The starting design was a 73-residue helical minibinder set against a chalcone isomerase family protein from Pseudomonas.

Target sequence: MGTHLEHWSRNLRVVTLVLLLAAPGADADLFDDIPGARSIGAGEFRWFGLTIYEARLWSRHPKPTLDTALALEVTFLRDVSRATLVEMLQDEFRRLGGDKLEEEQLAKWSFEMRRAFGDVRAGQRLIGVYLPGRGCRFYVNDQLSREVLDPDFARAFFSIWLDGRTRFPKLRRALLGD

Starting binder sequence: MTLDEFLKENGESPVLLEELGLPAPEPGSPLTREALKEALDAALEALKDDPDADLEEAEAIAEEIIEAFEEAQ

Folding the sequences together gives this model.
């Protein structure tokens, strides 16, 4: 890190401007929604032994729950099509919702997911921000993609990772810092 | 139940196998112990040199799926 750039030279001003333009703030989007959020924990999602993405949980609360504002930051290591991503999420909705999840409700939630997500390339980042009682916001590569003002959807969606009945208990423990 | 349906119910979706470049059975393939083992072995073989794969974890998952098939017999 060049401390010489503090000399108010034309080069320092150019560097400062580039830095401001280069950091239009993935962190700012998350921290705009949950001011003061800190990293709680991080883990990997593996499928058949293969790491698909890395995930990090953010919150203002050191022991967040689904009554707490939080954010899940996901960085993919592999390409995943939108169709497959939505299907995987639908399978988890069905598993956690059981008989109580009506097909019409799943269809409405599936529509929201298809609007929120596209095909994912390795290296891309998705952030979901959970706002209990209100809904959630989805960021794709640091740009707001969709806000879903449906508190039941938001709770069900984040339950996939954070409910005690999750299929991914190792990932859940890692996200919660356990 | 077909092989592809059984794999999907046990967490090994053939669609995701294909998207990740792993061998996957054709839709509608007959479910037999031999076909199941062959499909799982093919996926494991494809993972063996992948630096992002935990082969021991994948082998344990494959064993659990075979056990689930045998318990359903």
């Amino acid at each position: 890190m060049g401390t010489h750039l503090e000399h108010w030279s034309r080069n320092l001003r150019v560097v400062t401007l580039v830095l401001l333009l280069a950091a239009p703030g993935a962190d700012a989007d998350l921290f705009d929604d949950i001011p003061g959020a800190r990293s709680i924990g991080a883990g990997e999602f593996r499928w058949f032994g293969l790491t698909i993405y890395e995930a990090r949980l953010w919150s203002r609360h050191p022991k967040p729950t689904l009554d707490t504002a939080l954010a899940l930051e996901v960085t993919f290591l592999r390409d995943v099509s939108r169709a497959t991503l939505v299907e995987m999420l639908q399978d988890e909705f069905r598993r956690l919702g059981g008989d109580k999840l009506e097909e019409e409700q799943l269809a409405k939630w599936s529509f929201e997911m298809r609007r929120a997500f596209g095909d994912v390339r390795a290296g891309q980042r998705l952030i979901g921000v959970y706002l209990p009682g209100r809904g959630c916001r989805f960021y794709v590569n640091d740009q707001l993609s969709r806000e879903v003002l449906d508190p039941d959807f938001a709770r069900a969606f984040f339950s996939i990772w954070l409910d005690g009945r999750t299929r991914f208990p190792k990932l859940r423990r890692a996200l919660l810092g356990d | 139940m077909t092989l592809d349906e059984f794999l999907k119910e046990n967490g090994e979706s053939p669609v995701l196998l294909e998207e990740l470049g792993l061998p996957a059975p054709e839709p509608g393939s007959p479910l037999t112990r031999e076909a199941l083992k062959e499909a799982l072995d093919a996926a494991l073989e494809a993972l063996k040199d992948d630096p992002d794969a935990d082969l021991e974890e994948a082998e344990a998952i494959a064993e659990e799926i075979i056990e689930a098939f045998e318990e359903a017999q």

Binder helices 3 and 4 surrounded the target's Phe48, while helix 2 laid Leu16, Leu17 and Leu20 against the target's Trp47. Around this hydrophobic center, the binder's Glu19 hydrogen-bonded to target Ser81 and Thr84. Salt bridges joined binder Lys8 to target Glu87 and Asp91, binder Asp50 and Asp52 to target Arg78, and binder Glu57 to target Arg46. All structures and binding effects here were computed, and none was tested by experiment.

Each mutant was compared with the parent sequence, meaning the best design up to that point. Edits always refer to binder positions.

The first mutant carried L31I, at a loop leucine with no stable target contact. In this binder, L31I was predicted to boost binding. Ile31 made no lasting contact either, so the interface did not explain the gain. The edit entered the parent sequence.

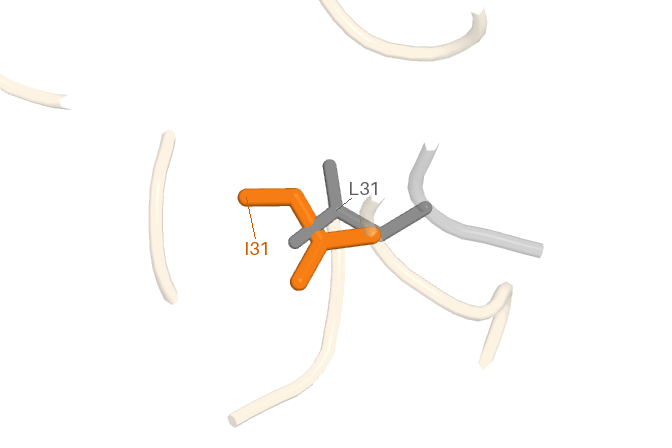
L31I, with no target residue near enough to draw; close-ups show old side chains in gray, new ones in orange and target residues in blue. Dashes in these pictures mark polar contacts in a single prediction; the text goes by what most predictions agree on, which may be fewer bonds.

E19R replaced the helix 2 glutamate that lay against target Val80 and hydrogen-bonded to Ser81, Thr84 and the Ser81 backbone. With E19R installed, the binder was predicted to be far inferior. Arginine kept the side-chain hydrogen bonds but lost the backbone bond and the Val80 contact. A backbone NH needs an acceptor, which glutamate's carboxylate probably supplied and arginine's side chain could not.

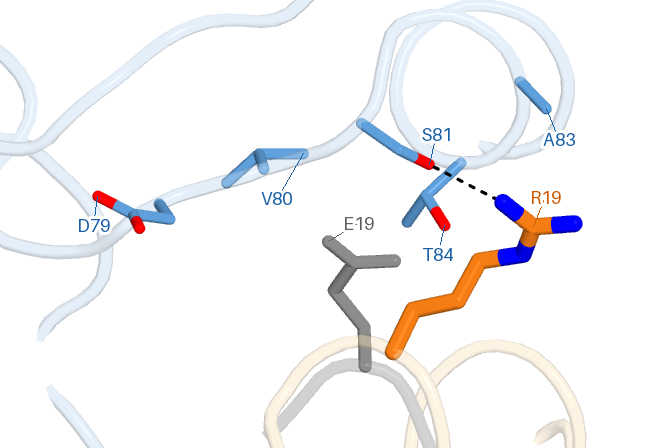
E19R beside target Val80, Ser81 and Thr84.

L20E and L40V were made together. Leu20, in helix 2, had rested on target Trp47, Ile52 and Arg78, while Leu40, in helix 3, only grazed Phe48. Given these edits, the model expected greatly diminished binding. No reliable bound arrangement emerged. Burying a carboxylate in a largely hydrophobic patch was a plausible cause, though neither edit was isolated.

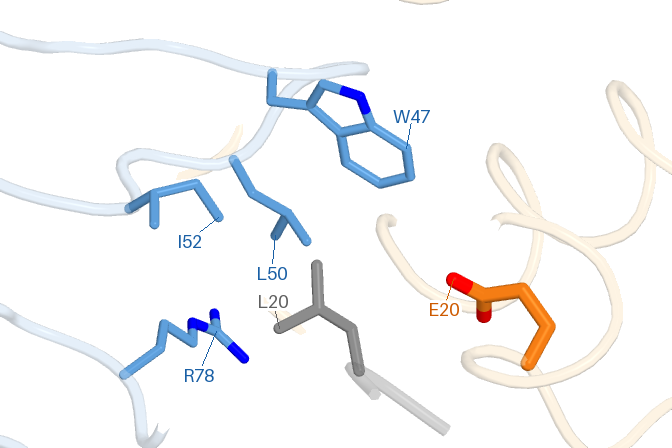
L20E, overlaid on the earlier design's pose, with target Trp47, Leu50, Ile52 and Arg78.

L16R and L17F altered neighboring helix 2 leucines, both touching target Trp47 and the former also Met88. Introduced into the binder, the pair compromised predicted affinity. Those contacts survived, and Arg16 added salt bridges to target Glu87 and Asp91, but binder Val15 lost Thr84 and Glu87. The bulkier residues may have unsettled the helix.

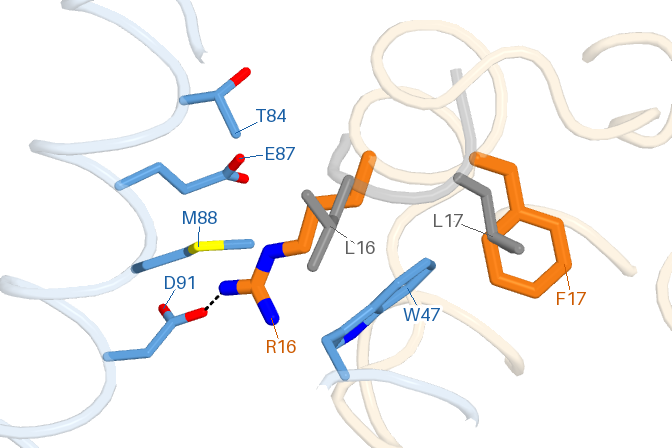
L16R and L17F near target Trp47, Glu87, Met88 and Asp91.

L40M changed only the leucine at the fringe of target Phe48. The computed outcome for binding was a decline. Methionine made fuller contact with the ring, so the contacts did not account for the loss.

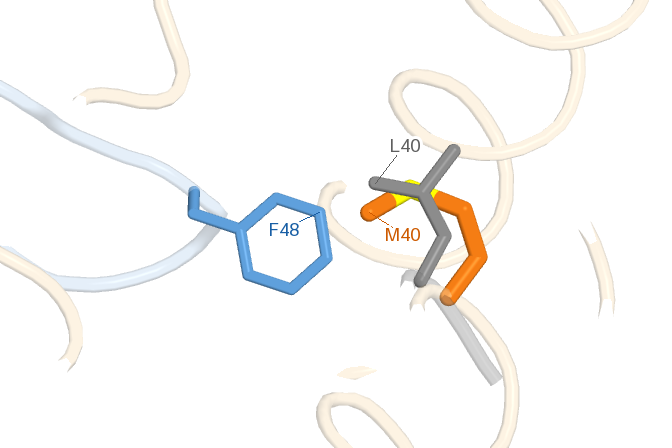
L40M beside target Phe48.

The next mutant combined L20V, at the leucine against target Trp47, Ile52 and Arg78, with E57P, at the helix 4 glutamate that paired with Arg46 and touched Gly49. In this binder, the edits sharply reduced predicted binding. The model could not place the mutant with confidence. Valine shortens the side chain, and proline removes a charge and can disrupt a helix, so either could have been responsible.

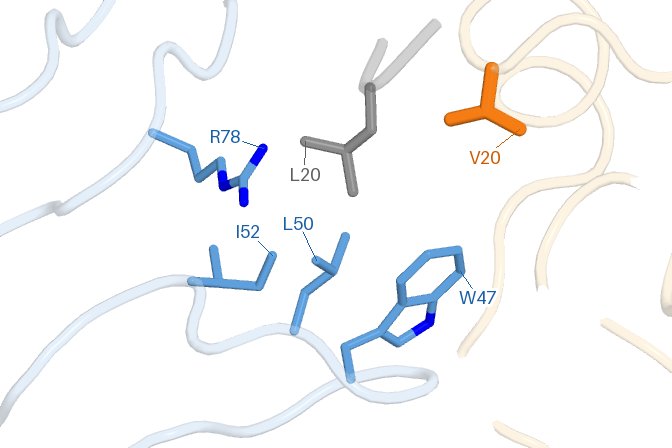
L20V, overlaid on the earlier design's pose, with target Trp47, Leu50, Ile52 and Arg78.

L40A and D50S shortened the leucine bordering target Phe48 and a loop aspartate paired with Arg78. With both installed, the binder was expected to be inferior. Ala40 still skimmed Phe48, while Ser50 gave up the salt bridge and only brushed target Leu50 and Arg78. The cost could have come from that loss or from weaker packing around position 40.

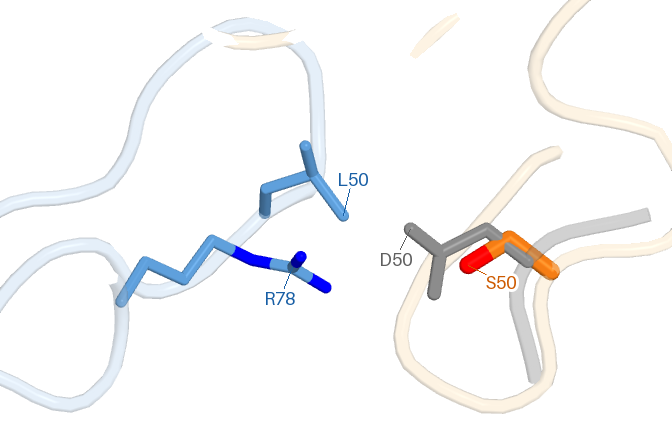
D50S near target Leu50 and Arg78.

L16A trimmed the leucine lying against target Trp47 and Met88. Given L16A, the model expected severely diminished binding. It found no dependable pose. A methyl group probably could not fill the space between those large side chains, suggesting that Leu16 was an anchor.

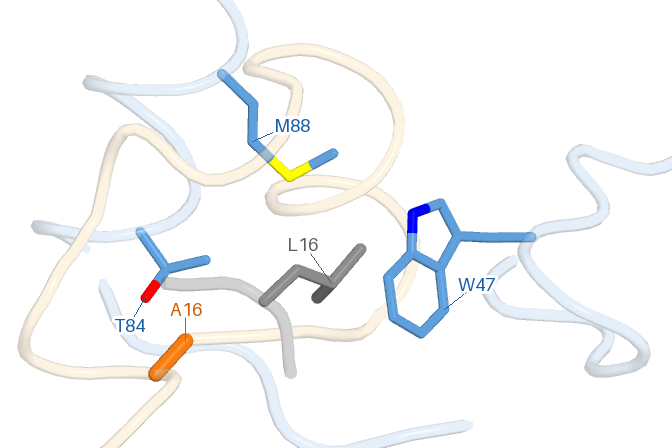
L16A, overlaid on the earlier design's pose, with target Trp47, Thr84 and Met88.

K8E reversed the charge of the helix 1 lysine that bridged to target Glu87 and Asp91 and lay near Arg94. Introduced into the binder, K8E lowered modeled affinity. The salt bridges vanished and Glu8 sat close to Glu87, so repulsion had likely replaced attraction.

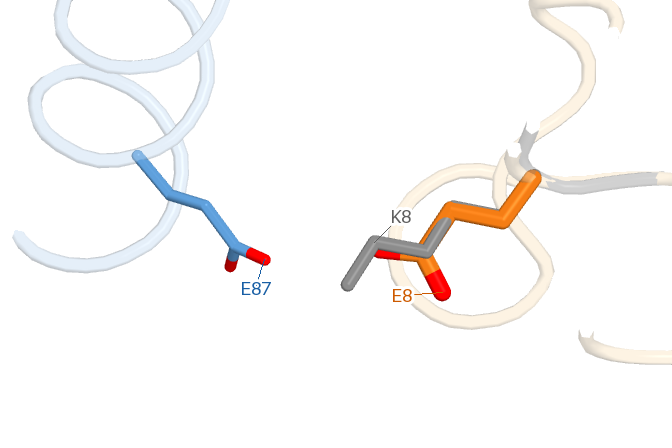
K8E near target Glu87, with the old binder overlaid on the new pose.

D52A removed the other loop carboxylate paired with target Arg78. The predicted result was a decline in binding. Alanine made only glancing contacts, and binder Leu47 and Asp54 lost touch with target Leu50 and Gly49, respectively. The aspartate may have helped position this loop.

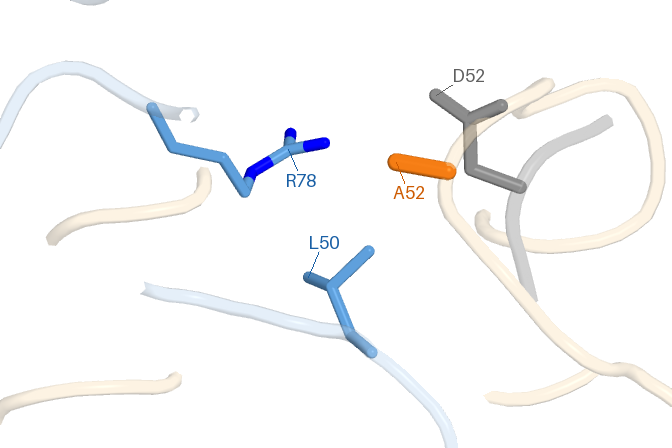
D52A near target Leu50 and Arg78.

E12L and I61V were introduced together. The loop residue Glu12 had lain against target Trp47 and Phe48, and Ile61, in helix 4, against Phe48. In this binder, the pair boosted predicted binding. Both positions kept their partners, while binder Leu22 gained contact with Phe48 and Glu57 settled against Arg46. Leucine plausibly suited the aromatic rings better than a charged group, although the credit could not be divided. Both edits joined the parent sequence.

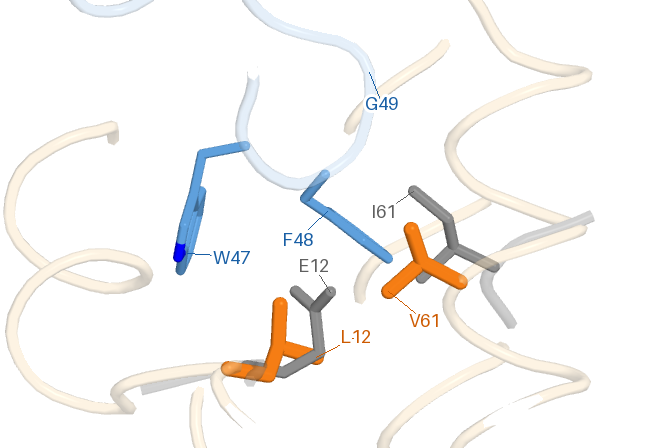
E12L and I61V around target Trp47, Phe48 and Gly49.

E19W put an indole in place of the glutamate bonded to target Ser81 and Thr84. With E19W installed, the modeled binder was far inferior. Tryptophan lay instead against target Trp47, Ile52, Arg78 and Val80 and bonded to the Asp79 backbone. The binder shifted, and Leu16 lost Thr84 and Met88, suggesting that the original hydrogen bonds had held helix 2 in register.

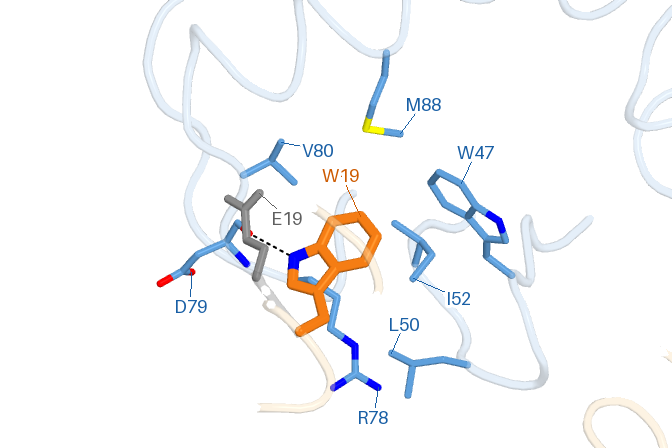
E19W among target Trp47, Ile52, Arg78, Asp79 and Val80, with the old binder overlaid on the new pose.

E19V exchanged the same hydrogen-bonding glutamate for a small, branched side chain. Given E19V, the model expected much diminished binding. Valine touched target Ile52 and Arg78, and the binder again moved, drawing Leu16 off Thr84 and Met88. Lost polar bonds seemed a likelier common cause than bulk.

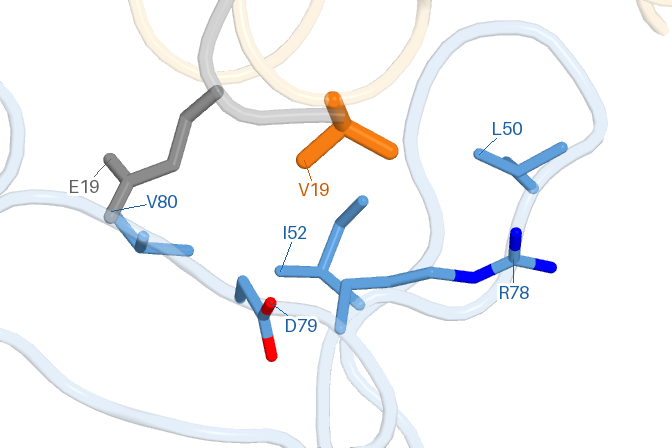
E19V near target Ile52, Arg78 and Val80, with the old binder overlaid on the new pose.

V61L enlarged the helix 4 valine touching target Phe48. Introduced into the binder, it left predicted affinity roughly conserved. Leucine met the same ring, which apparently tolerated either aliphatic shape. The parent sequence kept Val61.

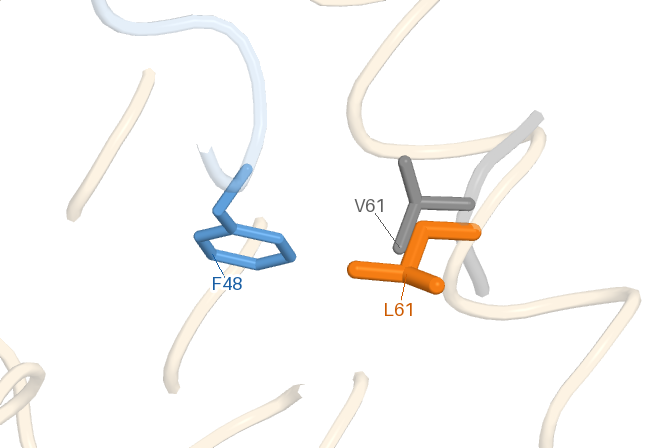
V61L beside target Phe48.

E19Y and A53S changed the glutamate bonded to target Ser81 and Thr84 and a loop alanine that skirted Gly49 and Leu50. The computed outcome was a steep decline in binding. Ser53 remained marginal, while Tyr19 turned to target Leu50, Arg78 and the Asp79 backbone, and binder Lys8 lost its bridge to Glu87. The earlier single edits made position 19 the likelier cause.

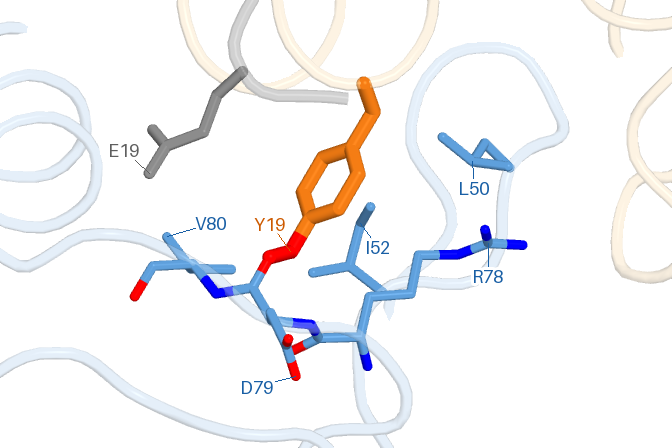
E19Y near target Leu50, Arg78 and Asp79, with the old binder overlaid on the new pose.

D50F replaced a loop aspartate that paired with target Arg78. In this binder, D50F did not appreciably alter predicted binding. Phenylalanine rested on target Leu50, perhaps offsetting the lost salt bridge with hydrophobic contact. The edit was not kept.

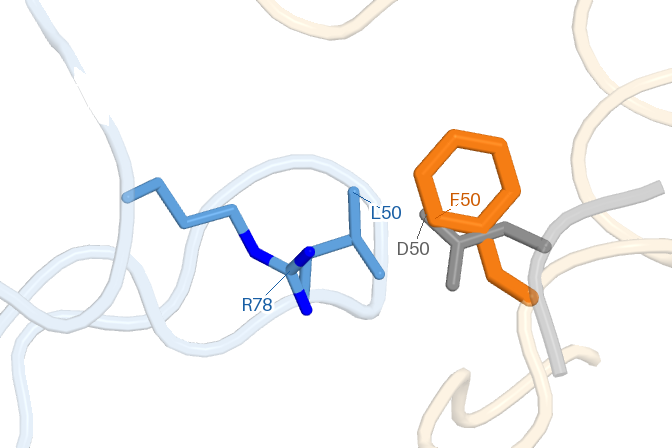
D50F near target Leu50 and Arg78.

L20F enlarged the helix 2 leucine that met target Trp47, Ile52 and Arg78. With L20F installed, the binder was predicted to be superior. The ring kept those partners and also reached target Leu50 and Val80, while binder Leu22 gained Trp47. Phenylalanine probably filled this hydrophobic patch more completely, and it entered the parent sequence.

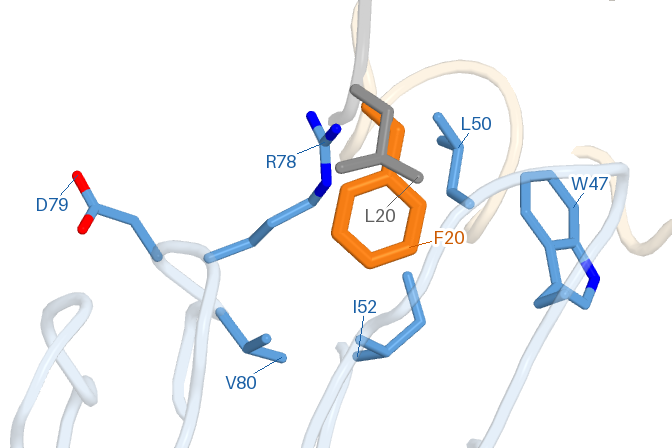
L20F among target Trp47, Leu50, Ile52, Arg78 and Val80.

L22M changed the loop leucine now touching target Trp47 and Phe48. Given L22M, the model expected essentially unaltered binding. Methionine, similarly hydrophobic, touched both rings as well. Leu22 stayed.

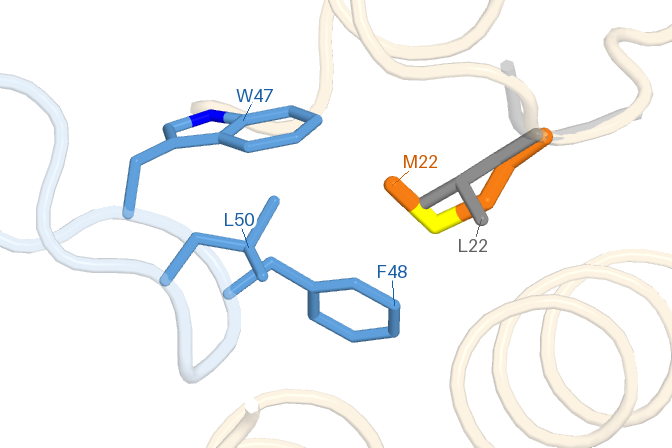
L22M beside target Trp47, Phe48 and Leu50.

The best design carried E12L, L20F, L31I and I61V. Its interface was modeled with confidence, and its predicted binding was far better than that of the starting design.

Final binder sequence: MTLDEFLKENGLSPVLLEEFGLPAPEPGSPITREALKEALDAALEALKDDPDADLEEAEAVAEEIIEAFEEAQ

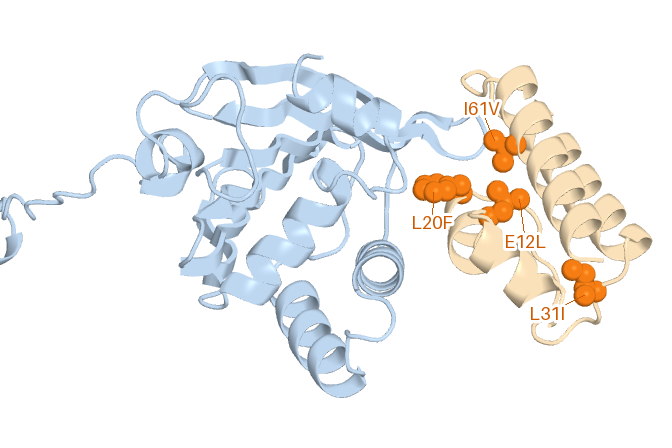
The final complex, with the target in pale blue, the binder in pale orange and side chains that differ from the start as orange spheres.

For this target, the predictions favored hydrophobic enclosure of Trp47 and Phe48. On the binder, that meant leucine at 16, phenylalanine at 20, and nonpolar side chains at 12, 17 and 22, with Ala43, Leu44, Leu47, Ala58 and valine or leucine at 61 around the target's Phe48. Among polar residues, they most strongly favored binder Glu19, bonded to target Ser81 and Thr84, since every replacement lost the Ser81 backbone bond and fared far worse. They also favored Lys8 facing the target's Glu87 and Asp91, and aspartate over alanine at 52, although its salt bridge was not evident in the final model. Position 50 accepted aspartate or phenylalanine.

The predictions argued against shrinking Leu16, replacing Glu19 or making position 8 acidic. Less certainly, because they came from paired edits, they disfavored a small or charged residue at 20 and proline at 57. No mutant that changed Leu40 was expected to bind as well as its parent, even when it added contact with the target.